The target is a DUF192 domain-containing protein from Aeromicrobium.

Target sequence: MTRLIVDGRDVAPVEIADTARSRRRGLLGRDGIDGALWLRPCRHVHGLRMRFDLDIAHVTRSGHVIAVDVLRRNRLGSFQRGTASIIEAERGAFEQWGLVAGSHVAAEPAS

Starting nanobody, numbered sequentially along the chain: EVQLVESGGGLVQAGGSLRLSCVASGITISGLLLAWYRQPPGNERDWVATILDDFTTYADSVKGRFTVSRDNAKNTLYLQMNSLEPEDTATYYCWDNDRMIWGQGTLVTVSS

Folding the sequences together gives this model.
Amino acid sequence: MTRLIVDGRDVAPVEIADTARSRRRGLLGRDGIDGALWLRPCRHVHGLRMRFDLDIAHVTRSGHVIAVDVLRRNRLGSFQRGTASIIEAERGAFEQWGLVAGSHVAAEPAS
Amino acid sequence: EVQLVESGGGLVQAGGSLRLSCVASGITISGLLLAWYRQPPGNERDWVATILDDFTTYADSVKGRFTVSRDNAKNTLYLQMNSLEPEDTATYYCWDNDRMIWGQGTLVTVSS
Repeated sequence: MTRLIVDGRDVAPVEIADTARSRRRGLLGRDGIDGALWLRPCRHVHGLRMRFDLDIAHVTRSGHVIAVDVLRRNRLGSFQRGTASIIEAERGAFEQWGLVAGSHVAAEPAS
Repeated sequence: EVQLVESGGGLVQAGGSLRLSCVASGITISGLLLAWYRQPPGNERDWVATILDDFTTYADSVKGRFTVSRDNAKNTLYLQMNSLEPEDTATYYCWDNDRMIWGQGTLVTVSS
């Protein structure tokens, strides 16, 4: 079980989408997610045909969060120069985790 | 083999218009998130526009002047560029977001 680490804190489970198929699928067909989906590599996301709104984080290759934004259903996501990957979660989850621009994020196996 | 081939670049005077094409082969573009990027001389590639189905977004520097579109029957992505400025001089690339594939690029030069 992989965990999302935010500024050294284990905050949630995380699913890794690192194939073209998994990145394209994203969270389609779901009513929510426990934790986050980390699309890597990824520069562009969208909310078309999603069943819920998302928090998204733009992450550099080094794990630095450049920006966070809300992606509403049936919208294209924002673009940020320097993005290497994108983390998605249910809208409101990032606030609970303290995930903000300037955070450092990682994915680690559960202990 | 999946390929993206851009065309339609050239030399144009400031204030002019140009239409770029990106023909895809080996994939069907319907339902894909596709984008245009550009690389000015001596600079990194910058995002220009994104299209998915009927939804589009644009970089602030090109809003109101550029229009991205596609023709699914021709498997082709387009970029209509109006009111061109010298700062638009760049090599333009199309991008398939799912497969992370670039086209070969087409050079646009805008003269004063």

All structures and outcomes here come from a prediction model, not from measurement, and real binding may differ.

Trial 1 makes the replacement N97E in the binder's CDR3, and predicted affinity falls sharply. In the parent, here the starting design, N97 rests against target H44 and hydrogen-bonds to its backbone. With glutamate, the model cannot place the binder reliably. A longer, charged side chain that cannot donate a hydrogen bond is probably a poor substitute for the amide. The parent stays.

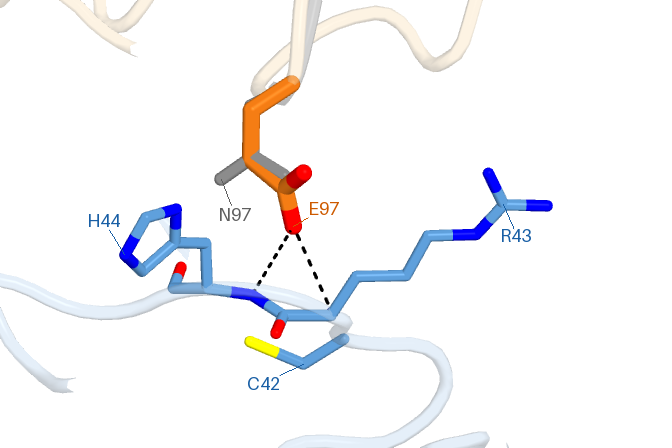
N97E beside target C42, R43 and H44, with the old side chain gray, the new one orange and the target's residues blue. Each close-up shows one of several predicted models, with close polar atoms joined by dashes; some don't hold up in repeat predictions, and the text doesn't count them.

Trial 2 tries D98L, also in CDR3, and predicted affinity falls. The aspartate forms a salt bridge with R24 in a target helix, while its backbone hydrogen-bonds to target R23. Leucine keeps the backbone bond and lies against target A20 and R24, and binder W95 gains contact with target R43. In this parent, the added nonpolar contact apparently does not repay the lost charge pair, and D98 remains.

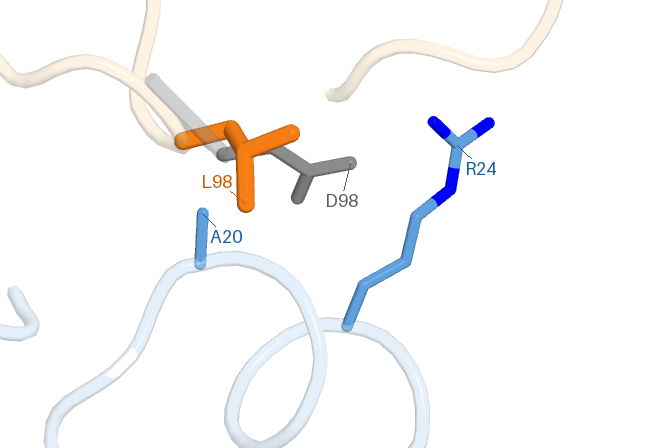
D98L with target A20 and R24.

Trial 3 combines T28D in CDR1 with F55L in CDR2. Predicted affinity rises. Neither residue at binder position 28 makes steady contact with the target. At 55, leucine keeps the phenylalanine's contacts with target L48 and L76 and adds R75. The smaller side chain may fit these loops better, though the two replacements are not tested separately. Both pass into the new parent.

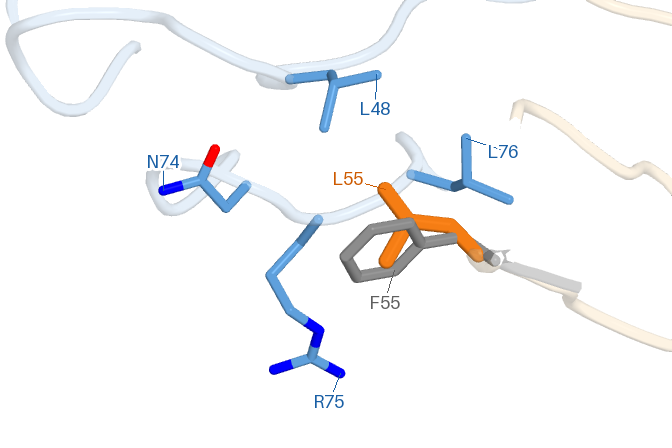
F55L among target L48, N74, R75 and L76.

In trial 4, M100Y in CDR3 brings a fall in predicted affinity. Methionine touches only target P41, whereas tyrosine also reaches C42 and R43 and hydrogen-bonds to R43. Binder L32, W95 and W102 gain contacts too. However, binder D98 loses its salt bridge with target R24, G31 loses its backbone bond to the same arginine, and L55 leaves target L48. These losses may outweigh the local gains. The parent keeps M100.

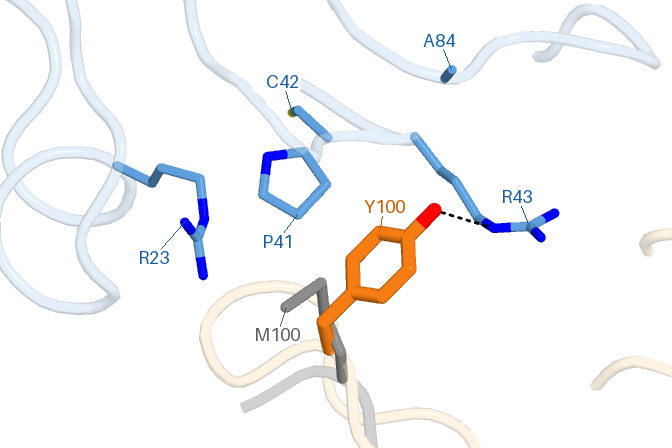
M100Y with target R23, P41, C42, R43 and A84.

Trial 5 pairs D53Q with L55Y in CDR2, and predicted affinity drops steeply. Glutamine still touches target L48 but gives up the aspartate's salt bridge with target R49. Tyrosine stays against target L48 and L76, trading contact with R75 for contact with N74 and a hydrogen bond to its backbone. Binder G31 again loses its bond to target R24. The missing charge pair, the bulkier ring or both could be responsible, and neither replacement is kept.

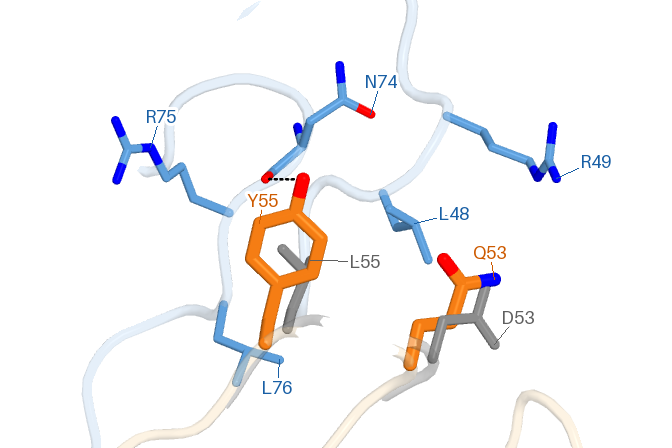
L55Y and D53Q near target L48, R49, N74, R75 and L76.

With L52F in CDR2 and D98L in CDR3, trial 6 raises predicted affinity. Phenylalanine keeps the contacts with target H46 and L48 but no longer reaches L76. L98 again exchanges the salt bridge for nonpolar contact along target A20 and R24, and binder W95 again meets target R43. The same exchange was unfavorable in trial 2, so its value may depend on F52 or on the replacements from trial 3. The contacts do not settle which. This design becomes the parent.

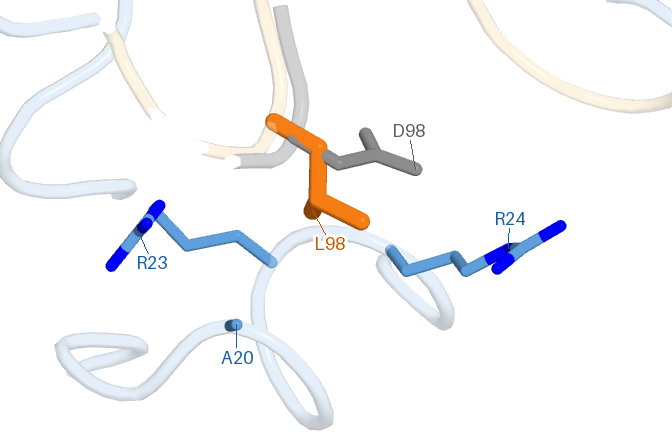
D98L next to target A20, R23 and R24.

Trial 7 applies N97E to this parent, and the fall in predicted affinity is large. The binder can be placed this time: glutamate touches target R43 and bonds to its backbone, but the asparagine's contact and backbone bond with target H44 are gone. Poor results in two backgrounds suggest that a bond to the neighboring residue cannot stand in for the one to H44. N97 stays.

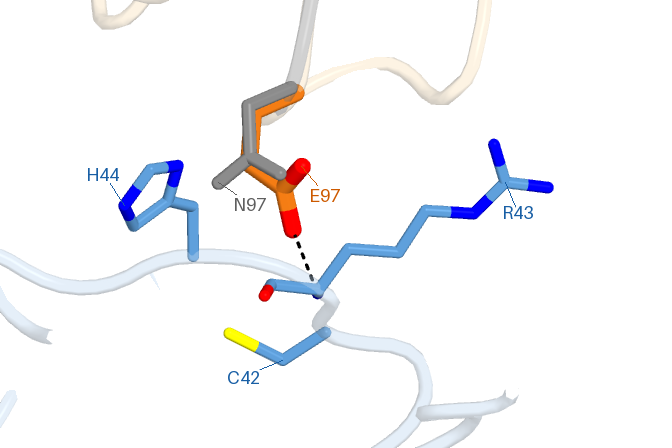
N97E alongside target C42, R43 and H44.

Trial 8 tests F52Y, which leaves predicted affinity about the same. Both rings lie against target H46 and L48, and the added hydroxyl finds no hydrogen-bond partner on the target. Binder L33 picks up contact with target H46, to no evident benefit. The site seems to accept either ring, and the parent keeps F52.

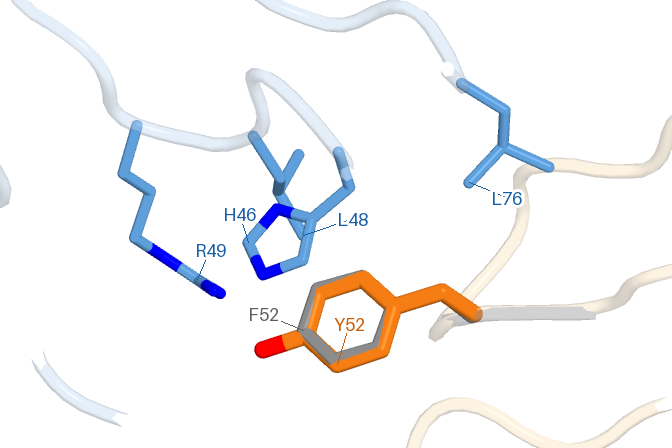
F52Y with target H46, L48, R49 and L76.

Trial 9 brings together L33Y in CDR1 and L55D in CDR2. Predicted affinity falls a long way. In the parent, L33 sits against target H44 and V45, and L55 against target L48, R75 and L76. The variant yields no trustworthy complex, so its contacts are unknown. Tyrosine may crowd the first site, and aspartate would put a charge beside leucines in the second. Both replacements are discarded.

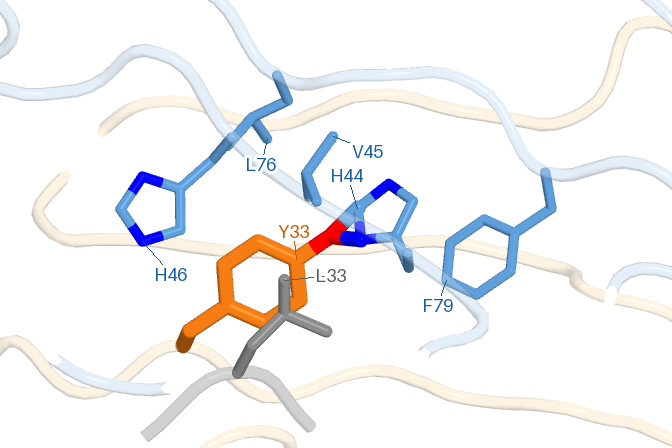
L33Y near target H44, V45, H46, L76 and F79.

Trial 10 returns to M100Y, and predicted affinity rises. Tyrosine extends the methionine's contact with target P41 to C42 and hydrogen-bonds to the C42 backbone. Binder N97 gains a bond to the backbone of target R43, and L98 now leans on target R23. Unlike the parent in trial 4, this one has L98 and F52, with no salt bridge at 98 to lose, which may explain why the ring now helps. Y100 is carried forward.

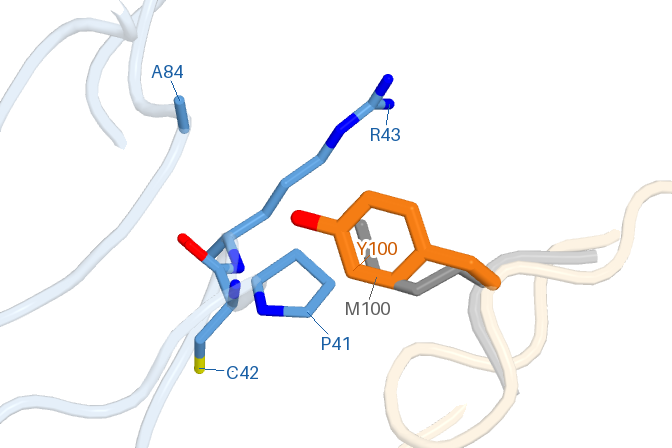
M100Y beside target P41, C42, R43 and A84.

In trial 11, the CDR2 replacements T50L and T56V lower predicted affinity sharply. Binder T50 hydrogen-bonds to target H44 and touches both H44 and L76, while T56 only grazes L76. With both changed, the binder's position becomes uncertain. Leucine is larger than threonine and cannot make its side-chain hydrogen bond, so position 50 is the likelier cause, although the pair does not prove it. The parent is unchanged.

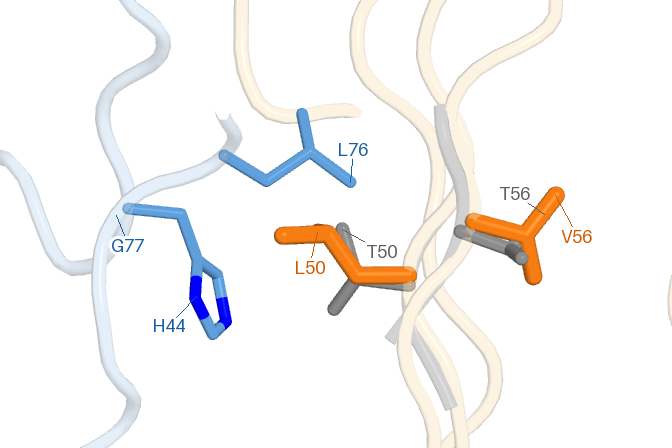
T50L and T56V with target H44, L76 and G77.

Trial 12 makes G31R in CDR1 and N97D in CDR3, and predicted affinity suffers a large fall. Where glycine only brushes target R24, arginine makes a backbone bond to it but also brings like charges together. Aspartate touches target H44 yet loses the asparagine's bonds to the R43 and H44 backbone. Binder Y37 also shifts its hydrogen bond from target R43 to H44. Repulsion may contribute, but the result also fits the glutamate trials in suggesting that position 97 needs a hydrogen-bond donor. Neither replacement is retained.

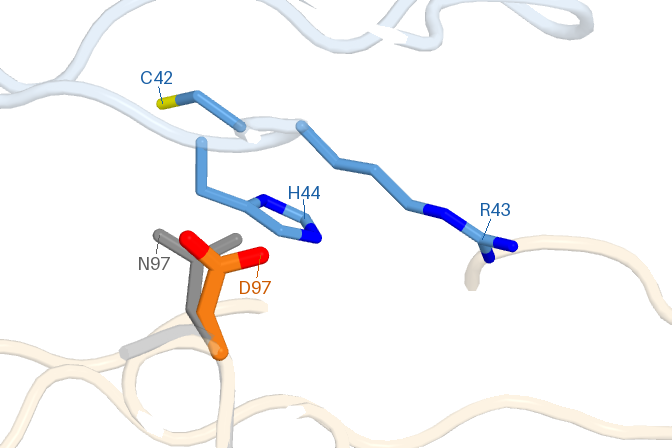
N97D next to target C42, R43 and H44.

Trial 13 introduces L33M in CDR1 and T57M in CDR2. Up goes predicted affinity. M33 keeps the contacts with target H44 and V45 and extends to H46, while M57 touches target L76, as threonine does. Binder Y37 gains contact with target F79, though L55 leaves target L48 and N97 loses its bond to the target R43 backbone. Flexible nonpolar side chains may fill these sites more closely, but the credit cannot be divided. Both methionines join the parent.

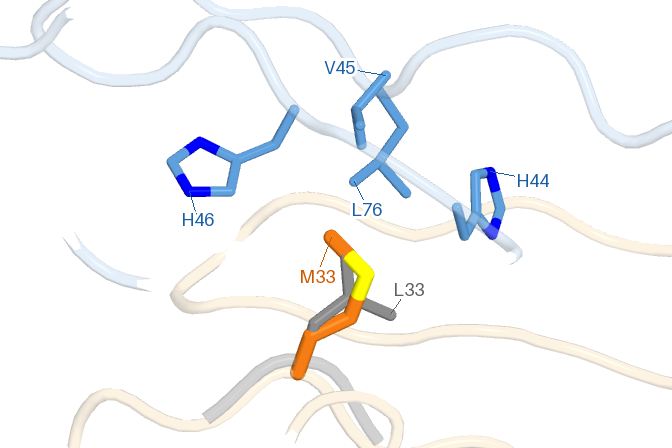
L33M among target H44, V45, H46 and L76.

Trial 14 couples M57A with L98E, and predicted affinity falls heavily. Alanine is too short to do more than skim target L76. Glutamate restores a salt bridge with target R24 and keeps the backbone bond to R23, but loses the leucine's nonpolar contact with A20 and R23. Binder Y37 and Y100 also lose hydrogen bonds to target R43. The new charge pair appears unable to offset these losses, and the parent stands.

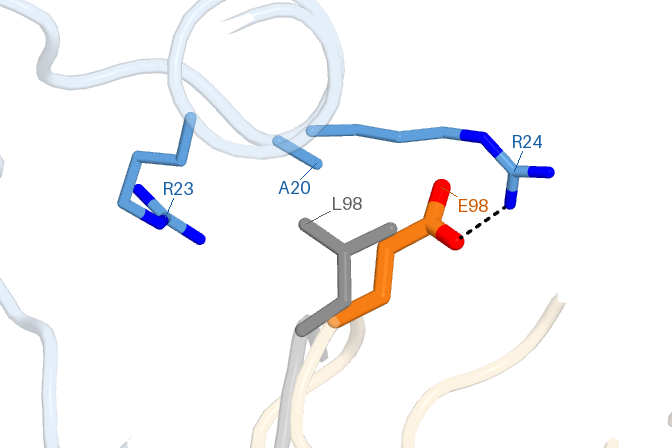
L98E with target A20, R23 and R24.

In trial 15, L98E comes with Y100M, and the result is a steep fall in predicted affinity. E98 makes the same trade as in trial 14. Methionine retains only target P41, giving up the tyrosine's contact with C42 and its bonds to the C42 and R43 backbone. Binder Y37 also loses its bond to target R43. Both designs with E98 fare badly, but each carries a second replacement, so glutamate cannot take all the blame. L98 and Y100 remain.

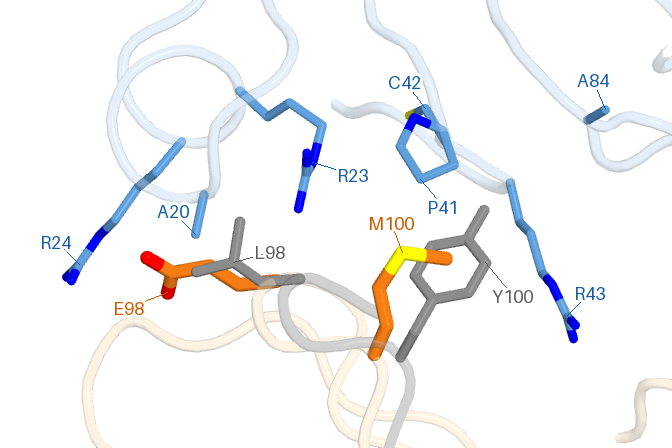
L98E and Y100M near target A20, R23, R24, P41, C42, R43 and A84.

Trial 16 makes the reversion F52L, and predicted affinity holds roughly steady. Leucine touches target H46 and L48, as the ring does, and regains L76. Meanwhile, binder G31 loses its bond to target R24 and L55 loses contact with target N74. An aromatic ring at 52 thus seems unnecessary in this background, which cautions against crediting it alone for trial 6. The parent keeps F52.

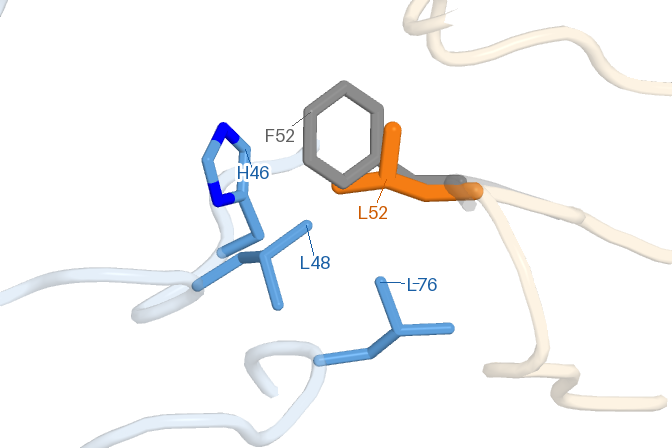
F52L beside target H46, L48 and L76.

Trial 17 puts L98G and Y100P into CDR3. Predicted affinity falls markedly. Glycine keeps only the backbone bond to target R23, and proline, just brushing R23, makes none of the tyrosine's contacts with target P41, C42 and R43. Binder D96 gains a salt bridge with target R24, but G31 and Y37 lose contacts. Removing two large side chains probably leaves too little surface against the target, and both replacements may alter the loop's shape. Neither is adopted.

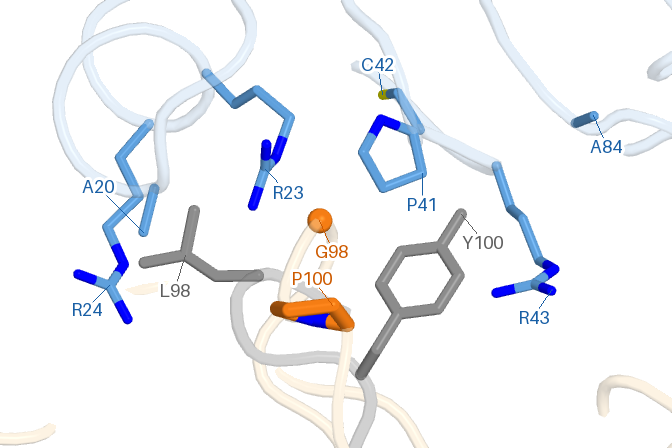
L98G and Y100P with target A20, R23, R24, P41, C42, R43 and A84.

The best design is the one from trial 13, carrying T28D, L33M, L52F, F55L, T57M, D98L and M100Y. Its predicted affinity is far above that of the start, and its interface is modelled with confidence.

Final sequence: EVQLVESGGGLVQAGGSLRLSCVASGIDISGLMLAWYRQPPGNERDWVATIFDDLTMYADSVKGRFTVSRDNAKNTLYLQMNSLEPEDTATYYCWDNLRYIWGQGTLVTVSS

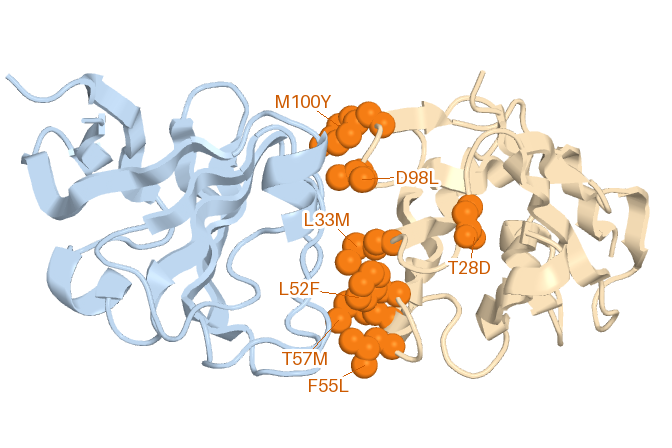
The whole final complex, with the target pale blue, the binder pale orange and the side chains that differ from the start as orange spheres.

The predictions favor a binder that grips the target loop from P41 to H46 with both hydrogen bonds and close contact. That means an amide at binder position 97 for the H44 backbone, a small hydroxyl side chain at 50 for H44, and a flexible nonpolar one at 33 along H44 to H46. Tyrosine at 100 covers target P41 and C42, but helps only in the background containing L98 and F52. In the later designs, leucine at 98 suits the helix bearing target A20, R23 and R24.

Around target L48 and L76, the favored binder residues are leucine or an aromatic ring at 52, leucine at 55 and methionine at 57, with aspartate retained at 53. Binder framework residues, never varied here, complete the interface: Y37 bonds to target R43, W47 lies against target H44 and F79, and D46 pairs with target R81.

The clearest thing to avoid is an acidic residue at binder position 97. With less certainty, because they come from paired replacements, the predictions also disfavor arginine at 31, tyrosine at 33, leucine at 50, tyrosine or aspartate at 55, glutamate at 98, and stripping side-chain bulk from 57, 98 and 100. Despite the target's many arginines, an added salt bridge is no guarantee of higher predicted affinity.